Researcher: The target is a bacterial bifunctional deaminase-reductase C-terminal domain-containing protein.

Target sequence: MTSPENCSMMEEGDSSILEWLTPPEAAERWVTLKAAATLDGKIATKTGESQWITSPNARKLGHWLRNTHDAILVGINTVLADNPALTTRGIPEGRHPVRVVLDSYGRLPENSRLLAEDGVSVFVATGRDAQNDGFCERPHVTVLQATTVRPELSWVLDQLAERGHRKVLIEGGSQLHASALVANLPNRLVLFLAPKVIGGQAALGWCGEWGAEGLADTTRWSIRTHQSVGEDLMIVADYLT

Starting minibinder: SRARAEFERAKAEYEQFEAGLKAAGVRSRDNRELSEKQFLLLFKKQNAEQRLKDAEREAERRRGR

Folding the sequences together gives this model.
Amino acid sequence: MTSPENCSMMEEGDSSILEWLTPPEAAERWVTLKAAATLDGKIATKTGESQWITSPNARKLGHWLRNTHDAILVGINTVLADNPALTTRGIPEGRHPVRVVLDSYGRLPENSRLLAEDGVSVFVATGRDAQNDGFCERPHVTVLQATTVRPELSWVLDQLAERGHRKVLIEGGSQLHASALVANLPNRLVLFLAPKVIGGQAALGWCGEWGAEGLADTTRWSIRTHQSVGEDLMIVADYLT
Amino acid sequence: SRARAEFERAKAEYEQFEAGLKAAGVRSRDNRELSEKQFLLLFKKQNAEQRLKDAEREAERRRGR
């Protein structure tokens, strides 16, 4: 009847918080989309400042997400803006996911931190016309070159699954999140909301460039839990099919 | 203080869990439930430690320093 609709019945500080941040054991394939944003949905200021939107507490849970997924996938604009290492830190006996960059046009700098040779494979998904010669001497780097000008994200996920990387964490940015949502690919959204407001049309949101033209065209989600994490609010939602 | 008691409790729980894993010769990496428990206890300890530091900082400010 009406019992599961009352979010006030959800437990705060519950030992189950990590269950929501771990792919279901039974799932053969899984996609989590994680975003960290201000109350007004922004991931950076209009000048590009983005570190740090959320608290250290939320960032530690972000590392748990990396620890429980086979692969972490980011878009090229996130790499160009932040030069992330995409490693797992602060987890006892933790595991690094393989690192995946969606880079349709071959813009990934050769000195990017995520390209480090540290025992973890790196995948660079590129389009048909991208020139990929800069990685030929890096045996840990695999270029997944699509036959299309821009790789279909579902195709990238299939390539990863064929290689045993079936649980994928998408960690930004704005355009990649939009591409994933348009294709109905994420099973779960994990959103960390910081008690800040950036404002401004030029400041990037956590979900960019598509837009439902009417409410009937929106993606639909079931909010499963919301919990305080330090100063932030964590929301977990599952995709409605 | 309440913050200190909370931190000491969380620290003891984490250390007891770690000692149990070591005594049993078990790696948390090889068992999902143990890995989740291990990190949860560490997360609680670190959060309690931060709350203690914040409380000590606030008390120092009230003393006019």
């Amino acid at each position: 009847m009406t019992s599961p609709e009352n979010c006030s019945m959800m437990e705060e500080g519950d030992s189950s918080i990590l269950e929501w941040l771990t792919p279901p054991e039974a799932a053969e394939r899984w996609v989590t989309l994680k975003a960290a944003a201000t109350l007004d949905g922004k991931i950076a200021t209009k000048t590009g400042e983005s570190q740090w939107i959320t608290s250290p507490n939320a960032r530690k849970l972000g590392h748990w997400l990396r620890n429980t997924h086979d692969a972490i996938l980011v878009g090229i604009n996130t790499v160009l803006a932040d030069n992330p290492a995409l490693t797992t830190r602060g987890i006892p006996e933790g595991r690094h996911p393989v690192r995946v960059v969606l880079d349709s046009y071959g813009r990934l700098p050769e000195n990017s931190r995520l390209l480090a040779e540290d025992g973890v494979s790196v995948f660079v998904a590129t389009g048909r016309d991208a020139q990929n010669d800069g990685f030929c001497e890096r045996p840990h780097v695999t270029v997944l070159q699509a036959t299309t000008v821009r790789p279909e994200l579902s195709w990238v996920l299939d390539q990863l699954a064929e290689r045993g990387h079936r649980k994928v964490l998408i960690e930004g940015g704005s355009q990649l999140h939009a591409s994933a949502l348009v294709a109905n690919l994420p099973n779960r959204l994990v959103l960390f909301l910081a008690p800040k407001v950036i404002g401004g049309q030029a400041a990037l949101g956590w979900c960019g460039e598509w837009g439902a033209e009417g409410l009937a065209d929106t993606t639909r989600w079931s909010i499963r839990t919301h919990q305080s994490v330090g100063e932030d609010l964590m929301i977990v939602a599952d995709y409605l099919t | 203080s309440r913050a200190r008691a909370e931190f000491e409790r969380a620290k003891a729980e984490y250390e007891q869990f770690e000692a149990g894993l070591k005594a049993a010769g078990v790696r948390s990496r090889d068992n999902r439930e143990l890995s989740e428990k291990q990190f949860l206890l560490l997360f609680k300890k670190q959060n309690a430690e931060q709350r203690l530091k914040d409380a000590e900082r606030e008390a120092e400010r009230r003393r006019g320093r």

All structures and binding changes here are computed predictions, not measurements.

Start with binder edits R29H and E36M. Loop residue R29 hydrogen-bonds to target E93, G94 and R95, and E36, in the second helix, touches target W64. Does predicted binding improve?

Modeller: Yes, and both edits carry forward. H29 keeps backbone bonds to E93 and R95, while M36 packs against target L18, E19, T22 and W64. Easing arginine's repulsion with R95 may help, as may methionine's greasy chain, but their effects aren't separated.

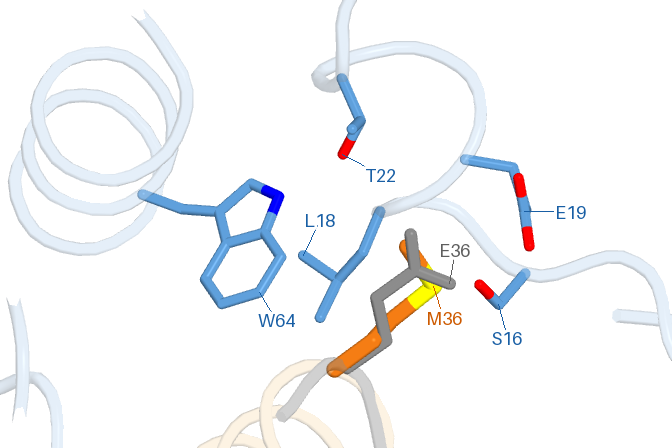
E36M beside target L18, E19, T22 and W64, with the old side chain gray, the new orange and target residues blue. These views use one predicted model apiece and draw its polar contacts as dashes; the text follows the consensus of the predictions, so the two can differ.

Researcher: M36W changes that methionine, and Q38A trims a helix residue resting on target P92. Would the modelled grip loosen?

Modeller: Yes, greatly, leaving no reliable pose. Tryptophan may be too bulky, or alanine too short to reach P92.

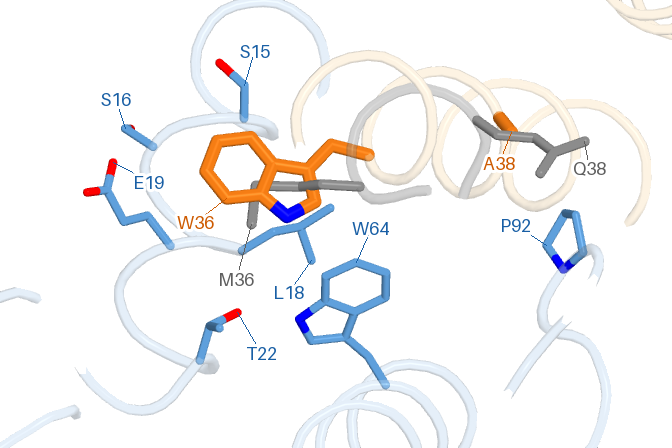
M36W and Q38A near target L18, W64 and P92.

Researcher: Next are S28H, R32N and L40V. Binder S28 hydrogen-bonds to target E93, R32 salt-bridges target E25, and L40 grazes target I17 and L18. Do they keep, gain or lose binding?

Modeller: They are expected to lose much of it, with placement uncertain. Disturbing the loop's bonds or removing the salt bridge could each contribute.

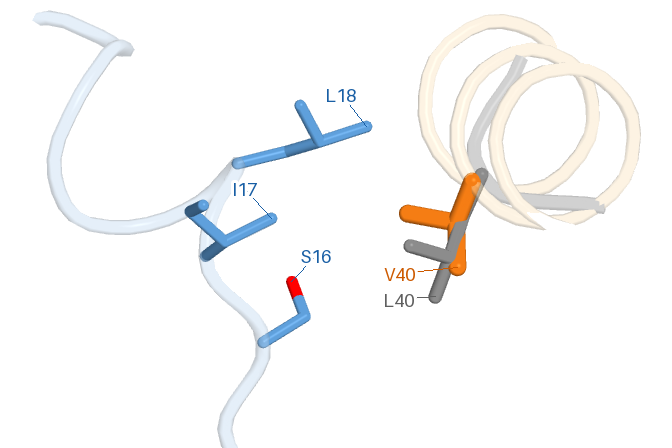
L40V overlaid on the earlier pose, near target I17 and L18.

Researcher: Are H29S, R32Q and F43I harmful or helpful? Binder H29 holds target E93 and R95, R32 meets target T22, P23 and E25, and F43 packs against target N57, K60 and L61.

Modeller: Harmful, the prediction says, and the binder sits differently. S29 only brushes target P92, Q32 moves to target W64, N67, I91 and P92, and I43 touches target N57 and V229. Weakening several anchors together may explain the shift.

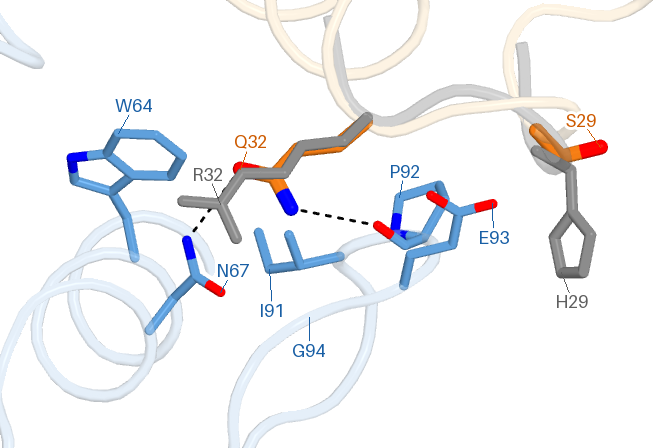
R32Q and H29S near target W64, N67 and P92, with the old binder overlaid on the new pose.

Researcher: State whether R27D, M36P and F43L are favourable. Binder R27, in the loop, salt-bridges target E93; M36 lies against target W64, and F43 against target L61.

Modeller: Strongly unfavourable as modelled, with no dependable arrangement. Aspartate could repel E93 and proline could disrupt the helix, though no edit is isolated.

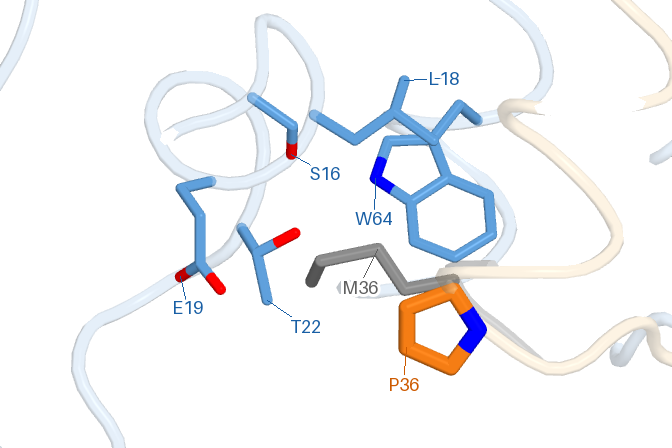
M36P overlaid on the earlier pose, near target L18, T22 and W64.

Researcher: L42K replaces a helix leucine touching target P92. Is it better, worse or the same as the running best?

Modeller: Far worse in the prediction, and the pose is unresolved. Lysine's charge may be poorly accommodated in this particular background, but the contacts don't establish why.

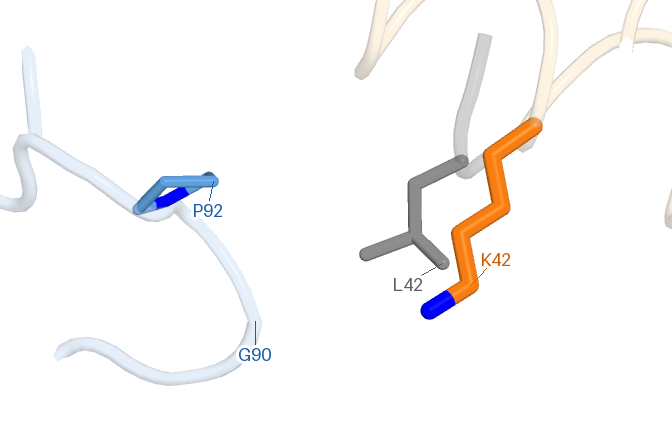
L42K beside target G90 and P92.

Researcher: R32W replaces the arginine paired with target E25, and Q38A shortens the glutamine on target P92. Does predicted binding improve?

Modeller: No, it declines sharply, without a trustworthy pose. Tryptophan cannot form that salt bridge, but Q38A also featured in an earlier loss, so blame is unclear.

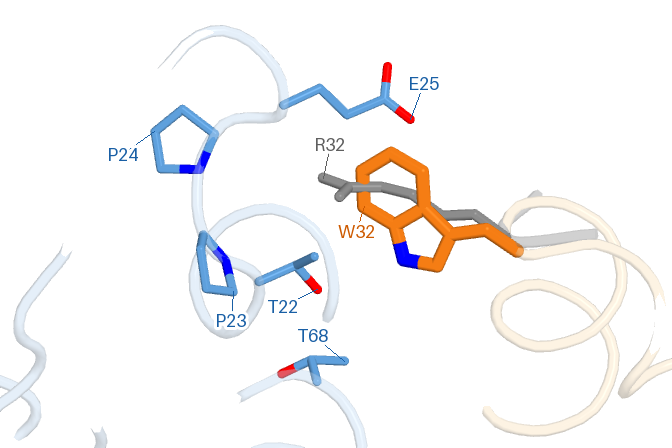
R32W overlaid on the earlier pose, near target T22, P23 and E25.

Researcher: Would R32K alone loosen the grip, given the arginine's contacts with target T22, P23 and E25?

Modeller: No, the computed grip stays about the same, and the running best stands. K32 retains the E25 salt bridge while the other contacts go, suggesting that positive charge matters more here than exact shape.

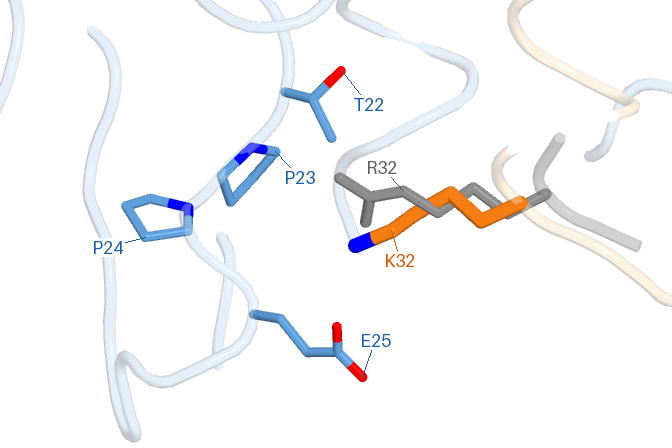
R32K beside target T22, P23 and E25.

Researcher: Consider S28D, F39R and L40W. Binder S28 bonds to target E93, F39 nestles among target L18, K60, W64 and I91, and L40 skims target I17 and L18. Keep, gain or lose?

Modeller: A heavy loss is expected, with no clear docking. Aspartate facing glutamate and arginine entering a largely hydrophobic patch are both plausible causes.

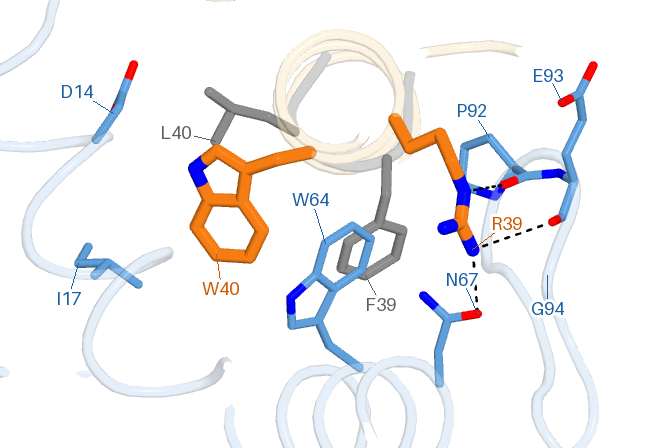
F39R and L40W near target I17, W64 and P92.

Researcher: Is M36Y, at the methionine contacting target L18, E19, T22 and W64, harmful or helpful?

Modeller: Very harmful, apparently; the modelled binder finds no settled position. Together with the tryptophan variant, this suggests the site has little room for a rigid aromatic ring.

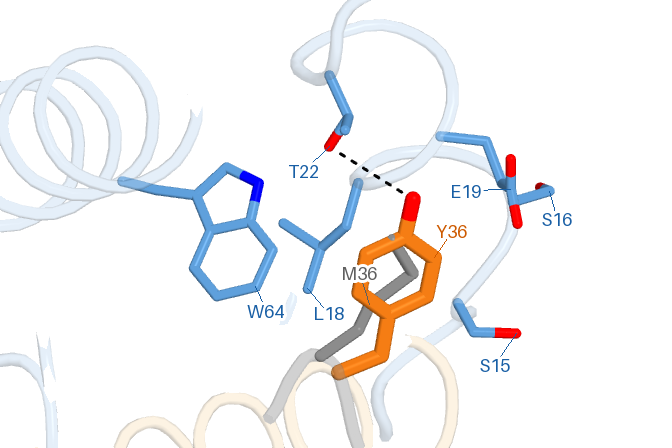
M36Y among target L18, E19, T22 and W64.

Researcher: Are L40Q and Q46I favourable or unfavourable? Binder L40 lightly touches target I17 and L18, while Q46, further along the helix, hydrogen-bonds to target K60.

Modeller: Markedly unfavourable by prediction, and the pose is doubtful. Isoleucine cannot accept K60's hydrogen bond, which may matter, though L40Q could contribute.

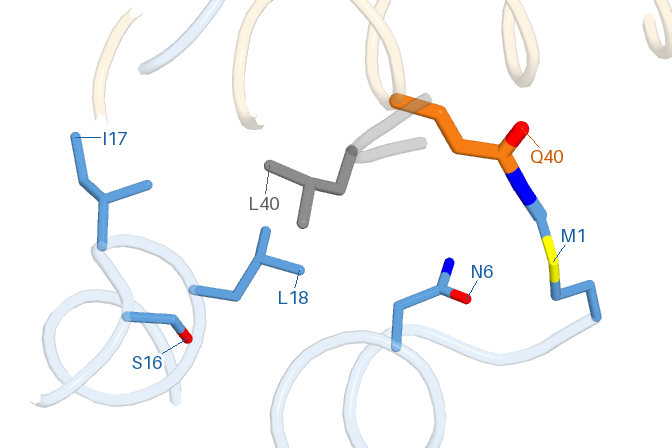
L40Q near target S16, I17 and L18.

Researcher: Q38H changes the glutamine on target P92. Better, worse or the same?

Modeller: Predicted to be better, so it joins the running best. H38 packs against target P92 and E93, perhaps because its flat ring fits against proline. Binder F39 gains P92 and F43 trades target L61 for M10, although R32 loses its E25 salt bridge and H29 a backbone bond to R95.

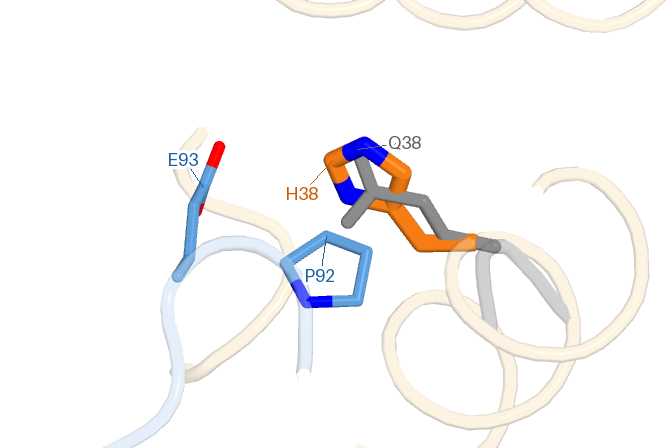
Q38H beside target P92 and E93.

Researcher: E33Q neutralises a helix residue with no consistent target contact. Does predicted binding improve?

Modeller: No, it is on a par, and the edit isn't kept. Q33 hydrogen-bonds to target E19, but an exposed bond may merely replace one with water.

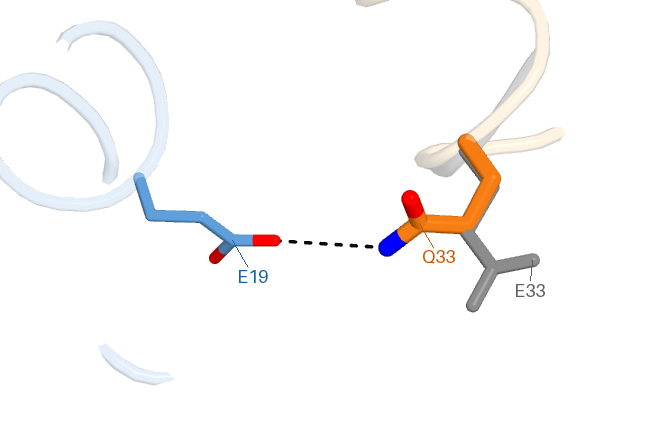
E33Q beside target E19.

Researcher: Would H29K, replacing the histidine bonded to target E93 and R95, loosen the grip?

Modeller: No, the modelled grip is about unchanged, so H29 stays. K29 loses R95 but keeps the backbone bond to E93, which plausibly matters more than the side chain.

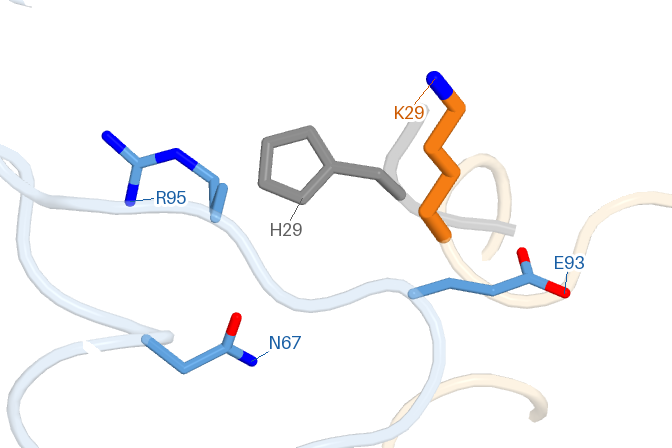
H29K near target E93 and R95.

Researcher: S28Y enlarges the loop serine whose backbone and side chain both bond to target E93. Keep, gain or lose?

Modeller: It is expected to lose a great deal, with no credible pose. Every replacement here has been larger and accompanied a loss, suggesting that serine's compact hydroxyl suits E93.

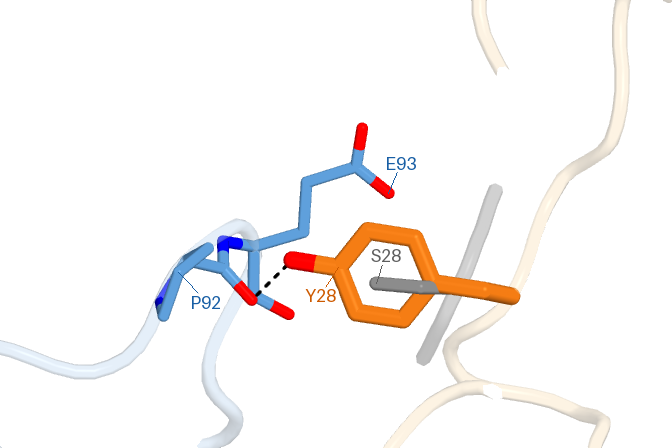
S28Y near target P92 and E93.

Researcher: Are M36I, H38R and F43M harmful or helpful? Binder M36 contacts target L18, E19, T22 and W64; H38, target P92 and E93; and F43, target M10, N57 and K60.

Modeller: Harmful, as computed. I36 swaps T22 for target S15, R38 salt-bridges E93, and M43 packs against target M10, L18 and L61. Binder R27 loses its E93 salt bridge and H29 its backbone bond there, so the new pairing may come at the loop's expense.

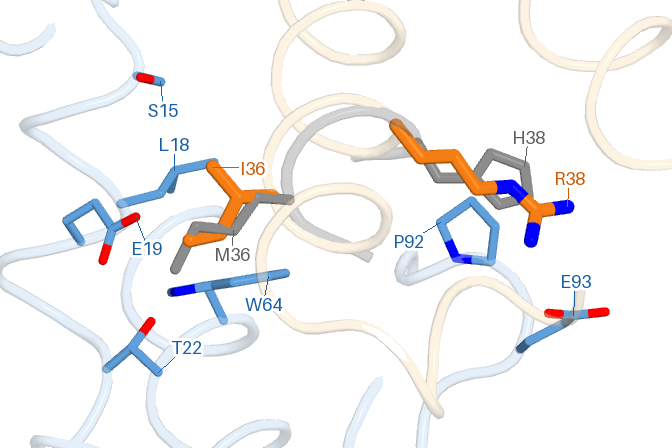
M36I and H38R near target L18, W64, P92 and E93.

Researcher: State whether H29R, L42K and Q46E are favourable. Binder H29 bonds to target E93 and R95, L42 rests on target P92, and Q46 bonds to target K60.

Modeller: Favourable in the prediction, and all carry forward. R29 keeps the backbone bond to E93, K42 stays on P92 and bonds to target G90's backbone, and E46 salt-bridges K60. L42K alone fared badly, so context seems decisive. Perhaps E46, a helical turn away, offsets its charge, or H38 helps seat it.

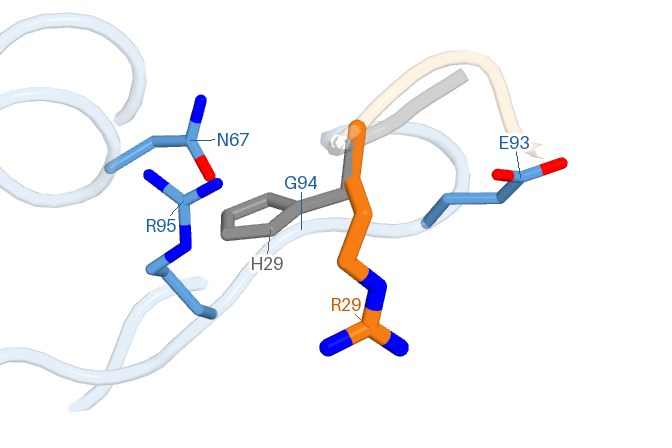
H29R near target E93, G94 and R95.

Researcher: Which design is best overall?

Modeller: That one, predicted to bind far better than the start, with a confidently modelled interface. Its net edits are E36M, Q38H, L42K and Q46E.

Final sequence: SRARAEFERAKAEYEQFEAGLKAAGVRSRDNRELSMKHFLLKFKKENAEQRLKDAEREAERRRGR

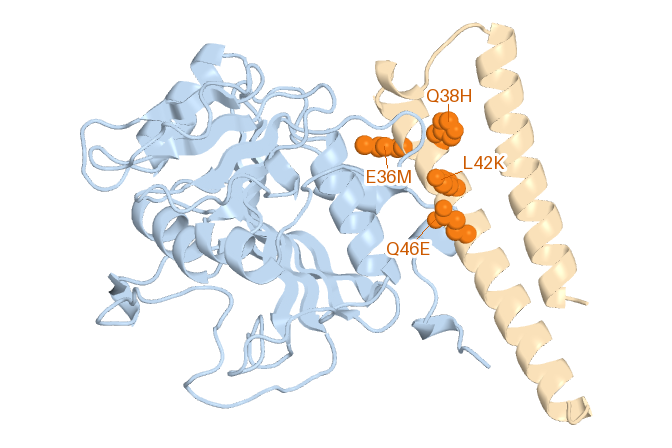
The final complex, with the target pale blue, the binder pale orange and side chains that differ from the start as orange spheres.

Researcher: What does this target want from a binder?

Modeller: The predictions favour a hydrophobic centre: flexible M36 against target L18 and W64, with aromatic F39 and F43 alongside, though neither phenylalanine was varied alone. Around it, they favour small S28 and the backbone of binder position 29 holding target E93, a histidine at 38 on target P92, and a positive residue at 32 near target E19 and E25. Binder K42 by target G90 is supported only in combination, with E46 facing target K60. They disfavour bulk at binder position 28, large rings at 36 and an isolated lysine swap at 42, and they probably also disfavour helix-breaking proline or charge in the hydrophobic centre.